Side-chain replacements in a minibinder against acyl carrier protein

The target was an acyl carrier protein from Bilateria, a member of the family that carries growing fatty acid chains between enzymes.

Target sequence: MASGPITSWEVPGRVTQLCRQYSDAPPLTLEGIKDRVLYVLKLYDKIDPEKLSVNSHFMKDLGLDSLDQVEIIMAMEDEFGFEIPDIDAEKLMCPQEIVDYIADKKDVYE

Starting design, an 85-residue minibinder: SLSAADKAELLRMLDDNDAFINREYLRKHPRKARTFKRWLRMTRIKLQKLSYEEVIARDFPGLASSSSIRRELRERAEAFIRRNQ

Computed backbone of the complex, before any changes:
């Protein structure tokens, strides 16, 4: 079951998308995960898209705080359709770490 | 660094997160309430592993190490509420 609607901090809703794993869409790839992670982040209103890269640290490089990081994690859970436990979520501080985590949990190696 | 009594008090405040947040706003904005409650819960996890100073340095860059995490959490909660009213 897809996650609930995108809320308060304006992460874009995917009104037509539920979960790509349940459609005829191609299997997830590392590049596809990266593109979706960066796409979600580019729509976060506190992130300057010109400062964003896969290795941009949310706090050190993008000027975000830990509340922003939690909002980002929840947006990622919505985008990819699964929950990230708090113990794992608190460790994800840049887009690359989110990509690697999702790839691991979805068994994506390419 | 944060004394054992101060840490225990902060952990009690994190368990009682409604003390930081306008309850009427949270009834109307359940997603924001979930976000803020999750933030408090994750901060509690960090404080079980890290010193107060380490959490502040990681989570709120630029704040002085002498800042009270109680005050910082309250200021962030109030700013979060104001930002979305």
């Amino acid at each position: 079951m897809a996650s609930g609607p995108i809320t308060s901090w304006e992460v874009p809703g995917r009104v037509t998308q539920l979960c790509r794993q349940y459609s005829d869409a191609p299997p997830l790839t590392l590049e596809g995960i990266k593109d979706r992670v960066l796409y979600v982040l580019k729509l976060y209103d506190k992130i300057d898209p010109e400062k964003l890269s896969v290795n941009s640290h949310f706090m050190k490089d993008l000027g975000l705080d830990s509340l922003d990081q939690v909002e980002i994690i929840m947006a990622m859970e919505d985008e990819f359709g699964f929950e990230i436990p708090d113990i794992d979520a608190e460790k994800l501080m840049c887009p690359q770490e989110i990509v690697d985590y999702i790839a691991d949990k979805k068994d994506v190696y390419e | 660094s944060l004394s054992a009594a101060d840490k225990a008090e902060l952990l009690r405040m994190l368990d009682d997160n409604d003390a930081f947040i306008n309850r009427e706003y949270l009834r109307k904005h359940p997603r924001k309430a979930r976000t803020f409650k999750r933030w408090l819960r994750m901060t509690r996890i960090k404080l079980q592993k890290l010193s107060y100073e380490e959490v502040i340095a990681r989570d709120f860059p630029g704040l002085a190490s002498s800042s009270s995490i109680r005050r910082e959490l309250r200021e962030r909660a109030e700013a979060f509420i104001r930002r979305n009213q």

All structures were computed, and every effect came from comparing predicted interfaces, with nothing measured.

The starting design laid its second helix across a target surface where hydrophobic Leu67, Val70 and Met74 sat among acidic side chains. The binder's Thr35, Trp39 and Met42 covered the hydrophobic patch, while its Arg31, Arg38, Arg41 and Lys49 formed salt bridges to the surrounding acids. Its third and fourth helices and nearby loops added contacts, chiefly around target Asp65, Ser66 and Leu67. Each mutant was made from, and compared with, the working design, meaning the best design up to that point.

1. K32S shortened a lysine in the binder's second helix that had no consistent contact with the target. Introduced into the binder, it gave a predicted affinity that was about the same, and it was not kept. Serine found no partner either, which probably explains the indifference. Elsewhere, binder Arg83 gained a hydrogen bond to target Tyr44, while binder Arg31 and Pro61 lost their packing against target Met74 and Met59, respectively.

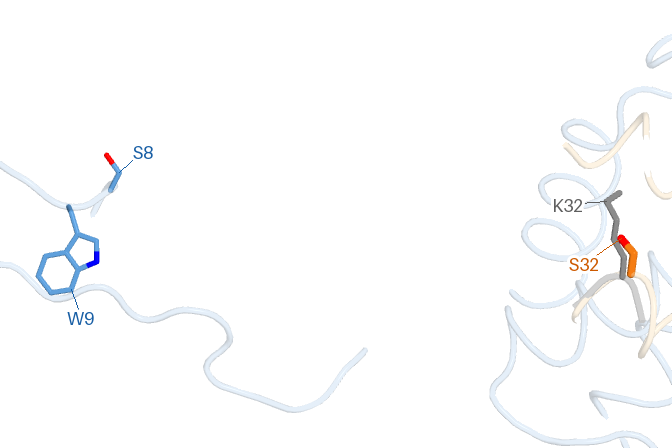
K32S with target Ser8 and Trp9, showing the old side chain in gray, the new one in orange and target residues in blue. Dashes in these pictures mark polar contacts in a single prediction; only those that persist from model to model count as bonds in the text.

2. D59P replaced a third-helix aspartate that rested against target Ser66 and shared a backbone hydrogen bond with it. The computed guess was that binding stayed essentially unchanged, so the working design stood. Proline, which has no backbone NH, made no lasting contact. Binder Phe60 and Pro61 also let go of the target, and binder Phe36 took over from Phe80 against target Leu67. This edge of the interface seemed able to rearrange at little cost.

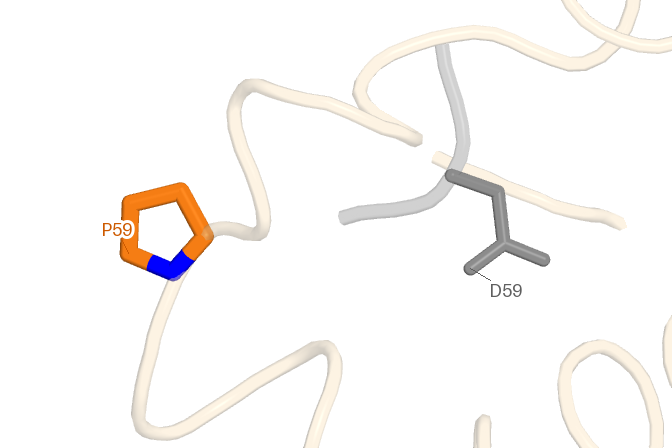
D59P, with the old binder laid onto the new pose and no target residue near enough to draw.

3. M42W put tryptophan in place of a second-helix methionine nestled among target Val70, Asp86, Ala89 and Glu90. The binder with M42W was predicted to underperform the working design by a wide margin and was set aside. It could not be placed reliably on the target. A rigid indole was probably too large for a space that suited slender, flexible methionine.

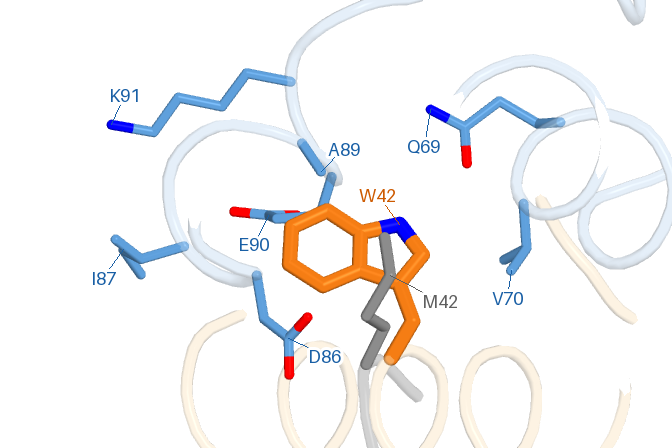
M42W laid onto the earlier pose, with target residues including Val70, Asp86, Ala89 and Glu90.

4. Consider R34F, which exchanged a second-helix arginine lying against target Met74 for an aromatic residue. It greatly worsened predicted binding and was dropped. No dependable pose emerged, so contacts could not explain the loss. Phenylalanine often sits well beside methionine, but the arginine's charge or flexibility may have mattered more near this acidic surface.

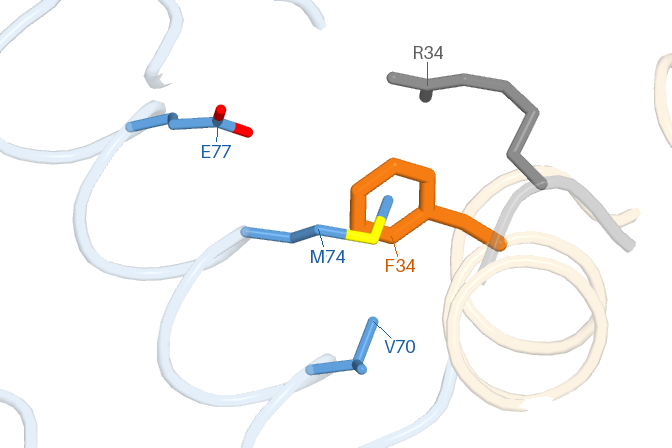
R34F laid onto the earlier pose, with target Val70, Met74 and Glu77.

5. R41L placed leucine where a second-helix arginine had formed a salt bridge with target Asp86. Modelled binding of the target deteriorated sharply, and the arginine stayed. The mutant had no trustworthy placement. Leucine is shorter and uncharged, so it would presumably have left the target's carboxylate without this partner.

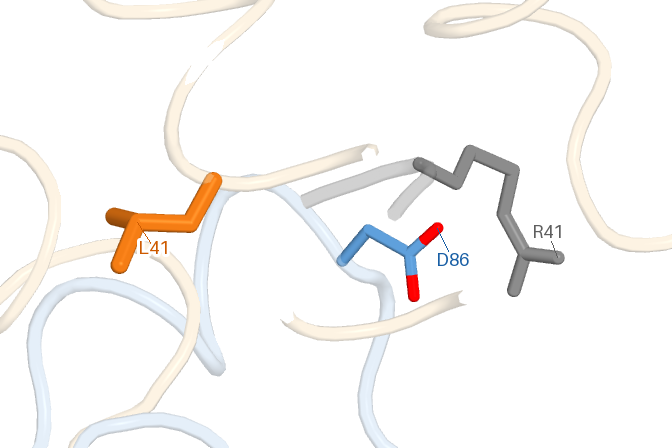
R41L laid onto the earlier pose, with target Asp86.

6. R38V+K46S changed two basic residues in the second helix. Binder Arg38 had lain across target Val70 and Met74, paired with Glu77 and Asp86, and hydrogen-bonded to the backbone of Ile84. Binder Lys46 had leaned on target Glu90. The computed verdict was greatly reduced binding, and neither replacement was kept. No reliable complex was obtained. The loss of the arginine's network was the likelier cause, although the two replacements were not tested separately.

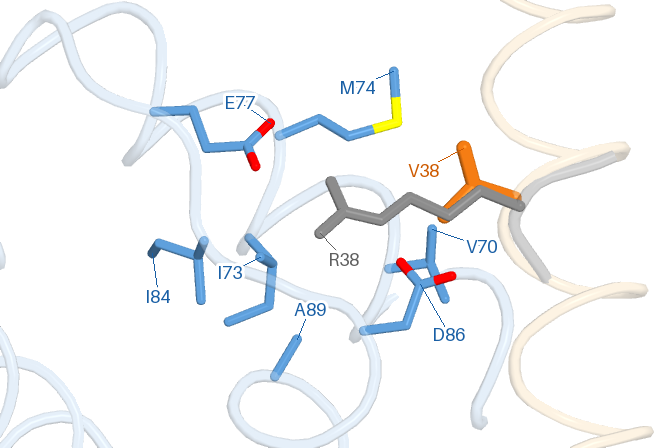
R38V with target residues including Val70, Met74, Glu77, Ile84 and Asp86.

7. D59R reversed the charge of the third-helix aspartate whose backbone bonded to target Ser66. Introduced into the binder, it gave a predicted affinity that was severely compromised, and it was discarded. Arginine still hydrogen-bonded to target Ser66, while binder Phe36 gained contact with target Leu67 and binder Phe60 and Pro61 lost their contacts. Similar shifts had been harmless with proline, so they did not explain the drop. The added bulk or positive charge may have been responsible.

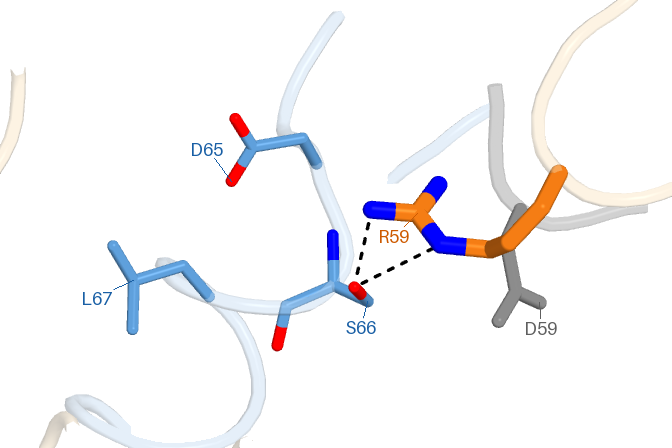
D59R with target Asp65, Ser66 and Leu67, the old binder laid onto the new pose.

8. K46R exchanged the binder's second-helix lysine, which rested on target Glu90, for another basic residue. The computed guess was that it strengthened binding, and this mutant became the working design. Arginine rested on the same glutamate, while binder Arg34 parted from target Met74 and binder Asp59 from target Ser66. No new contact accounted for the gain, though the broader guanidinium group may have suited the acidic surroundings better.

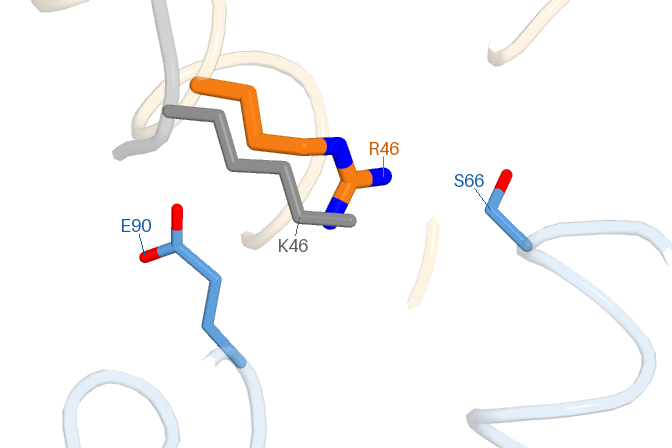
Binder replacement K46R with target Ser66 and Glu90.

9. M42R brought a positive charge to the second-helix position where methionine touched target Val70, Asp86, Ala89 and Glu90. The binder with M42R was expected to fall far short of the working design, and methionine was retained. No convincing pose was found. Despite the neighbouring acids, this spot probably needed a nonpolar side chain, and the tryptophan result suggested that it also had to be of modest size.

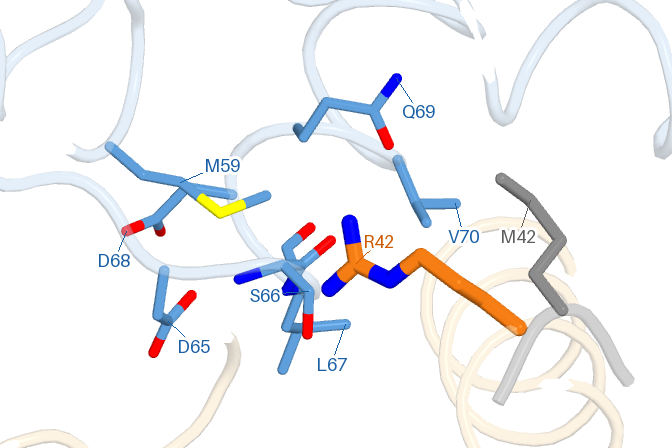
M42R laid onto the earlier pose, with target residues including Ser66, Leu67 and Val70.

10. K32Y+I45T altered two second-helix residues. In the current working design, binder Lys32 formed a salt bridge with target Glu71, and binder Ile45 lay against target Asp86. Taken together, the replacements improved predicted binding, and both were carried forward. Tyrosine only grazed target Glu71, threonine made no persistent contact, and binder Arg76 settled against target Leu67. These contacts did not readily explain the improvement, and neither replacement could be credited alone.

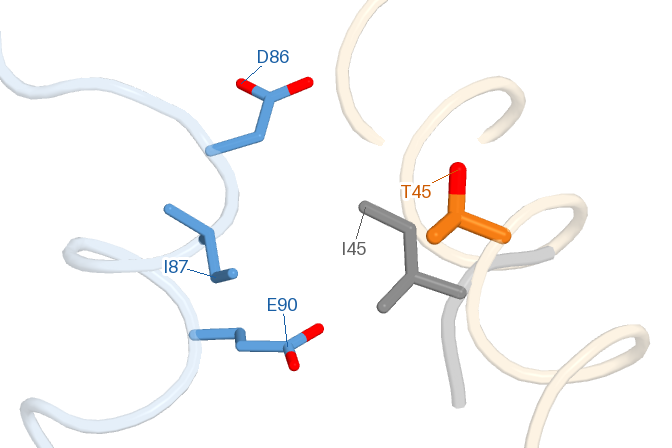
I45T with target Asp86, Ile87 and Glu90.

11. R38K kept the positive charge of the second-helix arginine that spanned target Val70, Met74, Glu77, Ile84 and Asp86. Predicted binding of the target deteriorated greatly, and the replacement was rejected. Lysine preserved the packing, the backbone hydrogen bond and the salt bridge to target Asp86, but lost the bridge to Glu77. The site apparently called for arginine's forked guanidinium group, which could engage both acids at once.

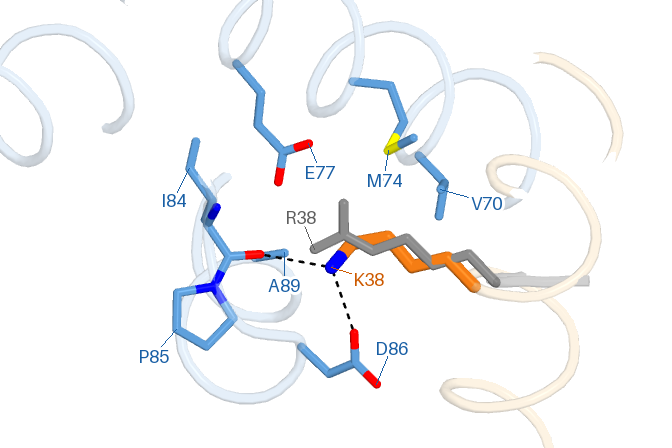
R38K with target residues including Val70, Met74, Glu77, Ile84 and Asp86.

12. Y32R replaced the recently added second-helix tyrosine, which only brushed target Glu71. The computed verdict was improved binding, and this mutant became the working design. Arginine formed a salt bridge with that glutamate, and no other contact changed. Restoring a charge pair at this position was therefore the likely source of the gain over tyrosine.

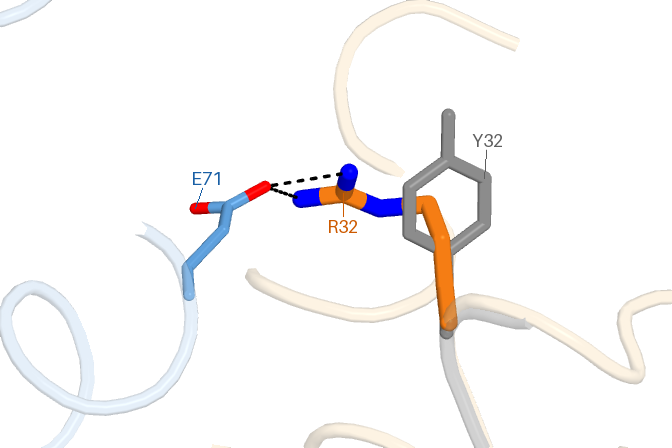
Y32R with target Glu71.

13. D59F put an aromatic ring in place of the third-helix aspartate, which by now again hydrogen-bonded to target Ser66. Introduced into the binder, it gave a much lower predicted affinity and was not kept. Phenylalanine found no stable contact, and binder Arg76 came away from target Leu67. Since proline had earlier given up the serine contact without penalty, the large size shared by phenylalanine and arginine seemed a better explanation than the lost bond.

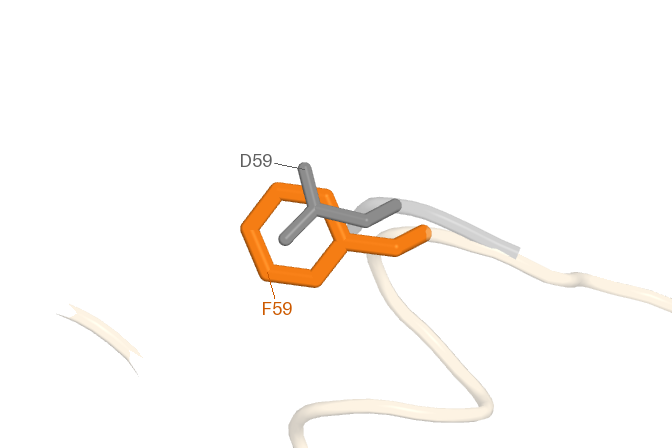
D59F, with the old binder laid onto the new pose and no target residue close enough to show.

14. E53A+S66K changed the binder's Glu53 in the third helix and its own Ser66 in the fourth, neither of which had regular contact with the target. The computed guess was that binding stayed about the same, so the working design was unchanged. Neither new residue engaged the target. Making the binder more positive away from the interface appeared to offer little, even against an acidic partner.

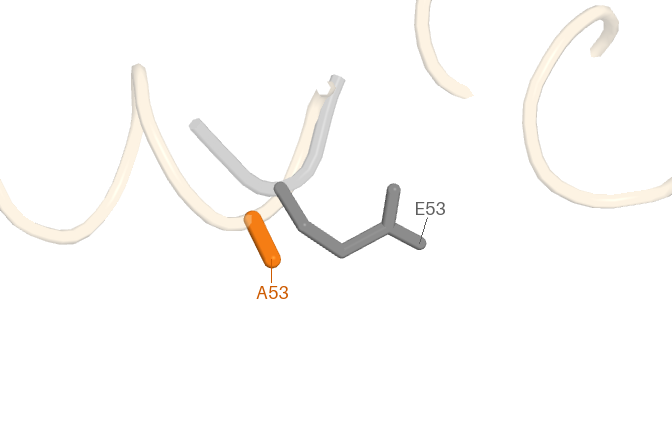
E53A, with no target residue near enough to draw.

15. R83S removed a loop arginine near the binder's C-terminus that paired with target Glu71 but also sat close to the positively charged target Lys46. The binder with R83S was predicted to roughly match the working design and was not adopted. Serine had neither interaction, so the lost attraction and the relieved repulsion may have cancelled.

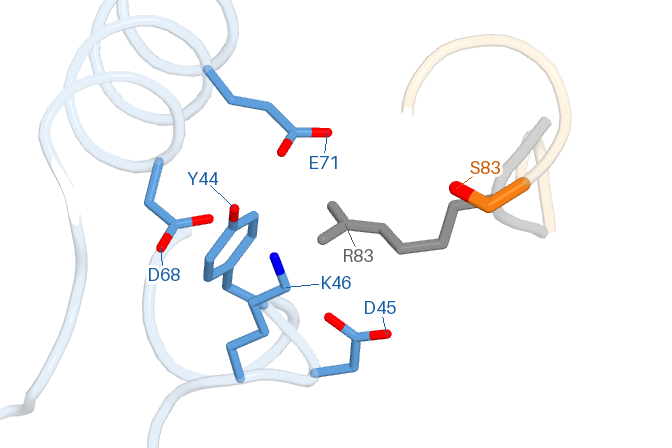
R83S with target Tyr44, Asp45, Lys46, Asp68 and Glu71.

16. Consider T35Y+R41K, in the second helix, where binder Thr35 had touched target Glu71 and Met74 and binder Arg41 had paired with target Asp86. The combination worsened predicted binding and was left behind. Tyrosine kept the contact with target Met74, gave up Glu71 and hydrogen-bonded to Asp78, while lysine preserved the salt bridge. Binder Arg31 lost its packing and hydrogen bond to target Met74. The larger ring may have displaced it, or lysine may have been a poorer partner for the acid, but this mutant could not distinguish the two.

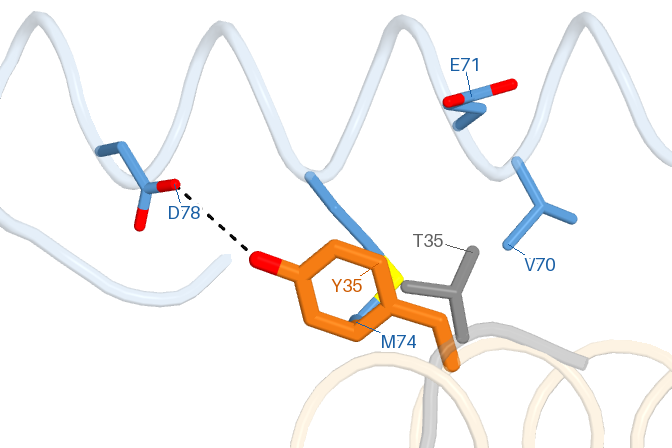
T35Y with target Val70, Glu71, Met74 and Asp78.

17. L10M+W39F changed a first-helix leucine with no sustained target contact and a second-helix tryptophan that covered target Ser66, Leu67 and Val70 while hydrogen-bonding to the serine. Modelled binding of the target remained comparable, and neither replacement was kept. The new methionine did not engage the target. Phenylalanine still lay against target Ser66 and Leu67 but lost the hydrogen bond and the reach to Val70. Binder Met42 also parted from target Val70, and binder Arg76 from target Leu67. A smaller aromatic ring seemed adequate, unless L10M had masked a cost.

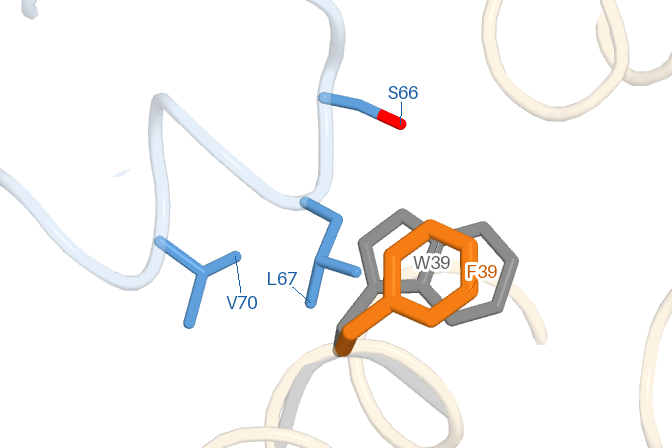
W39F with target Ser66, Leu67 and Val70.

The best design overall was mutant 12, which differed from the start by K32R+I45T+K46R. It was predicted to bind far better than the starting design, and its interface was modelled with confidence.

Final sequence: SLSAADKAELLRMLDDNDAFINREYLRKHPRRARTFKRWLRMTRTRLQKLSYEEVIARDFPGLASSSSIRRELRERAEAFIRRNQ

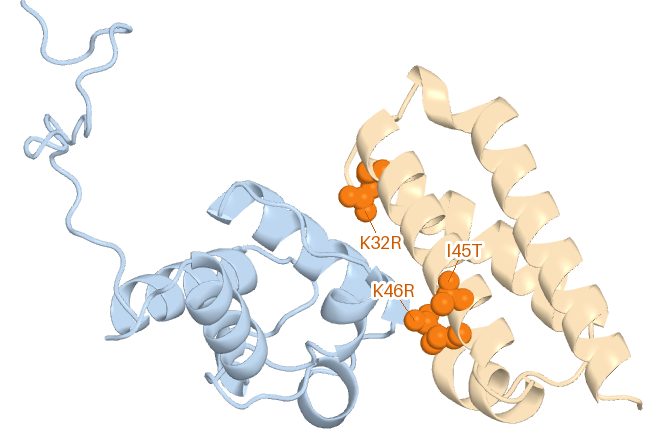
The whole final complex, with the target in pale blue, the binder in pale orange and the side chains that differ from the start as orange spheres.

For this target, the predictions favored a helix that covered the hydrophobic patch with nonpolar side chains and met the surrounding acids with arginines. Binder Arg38 was central, bridging target Glu77 and Asp86 as lysine did not. Binder Arg31, Arg32 and Arg41 paired with target Asp78, Glu71 and Asp86, respectively. Arginine was also preferred to phenylalanine at binder position 34 and to lysine at 46, although neither position held a steady contact in the final complex. Over the patch, the predictions favored slim, nonpolar methionine at binder position 42 and accepted tryptophan or, apparently, phenylalanine at 39, with the binder's small Thr35 and aromatic Phe36 and Phe80 completing the cover.

The predictions argued against a bulky or positively charged side chain at binder position 42, large residues at 59, hydrophobic substitutes for the interface arginines, and the T35Y+R41K combination. Added positive charge was predicted to help where it met a particular target acid, and made little difference away from the interface.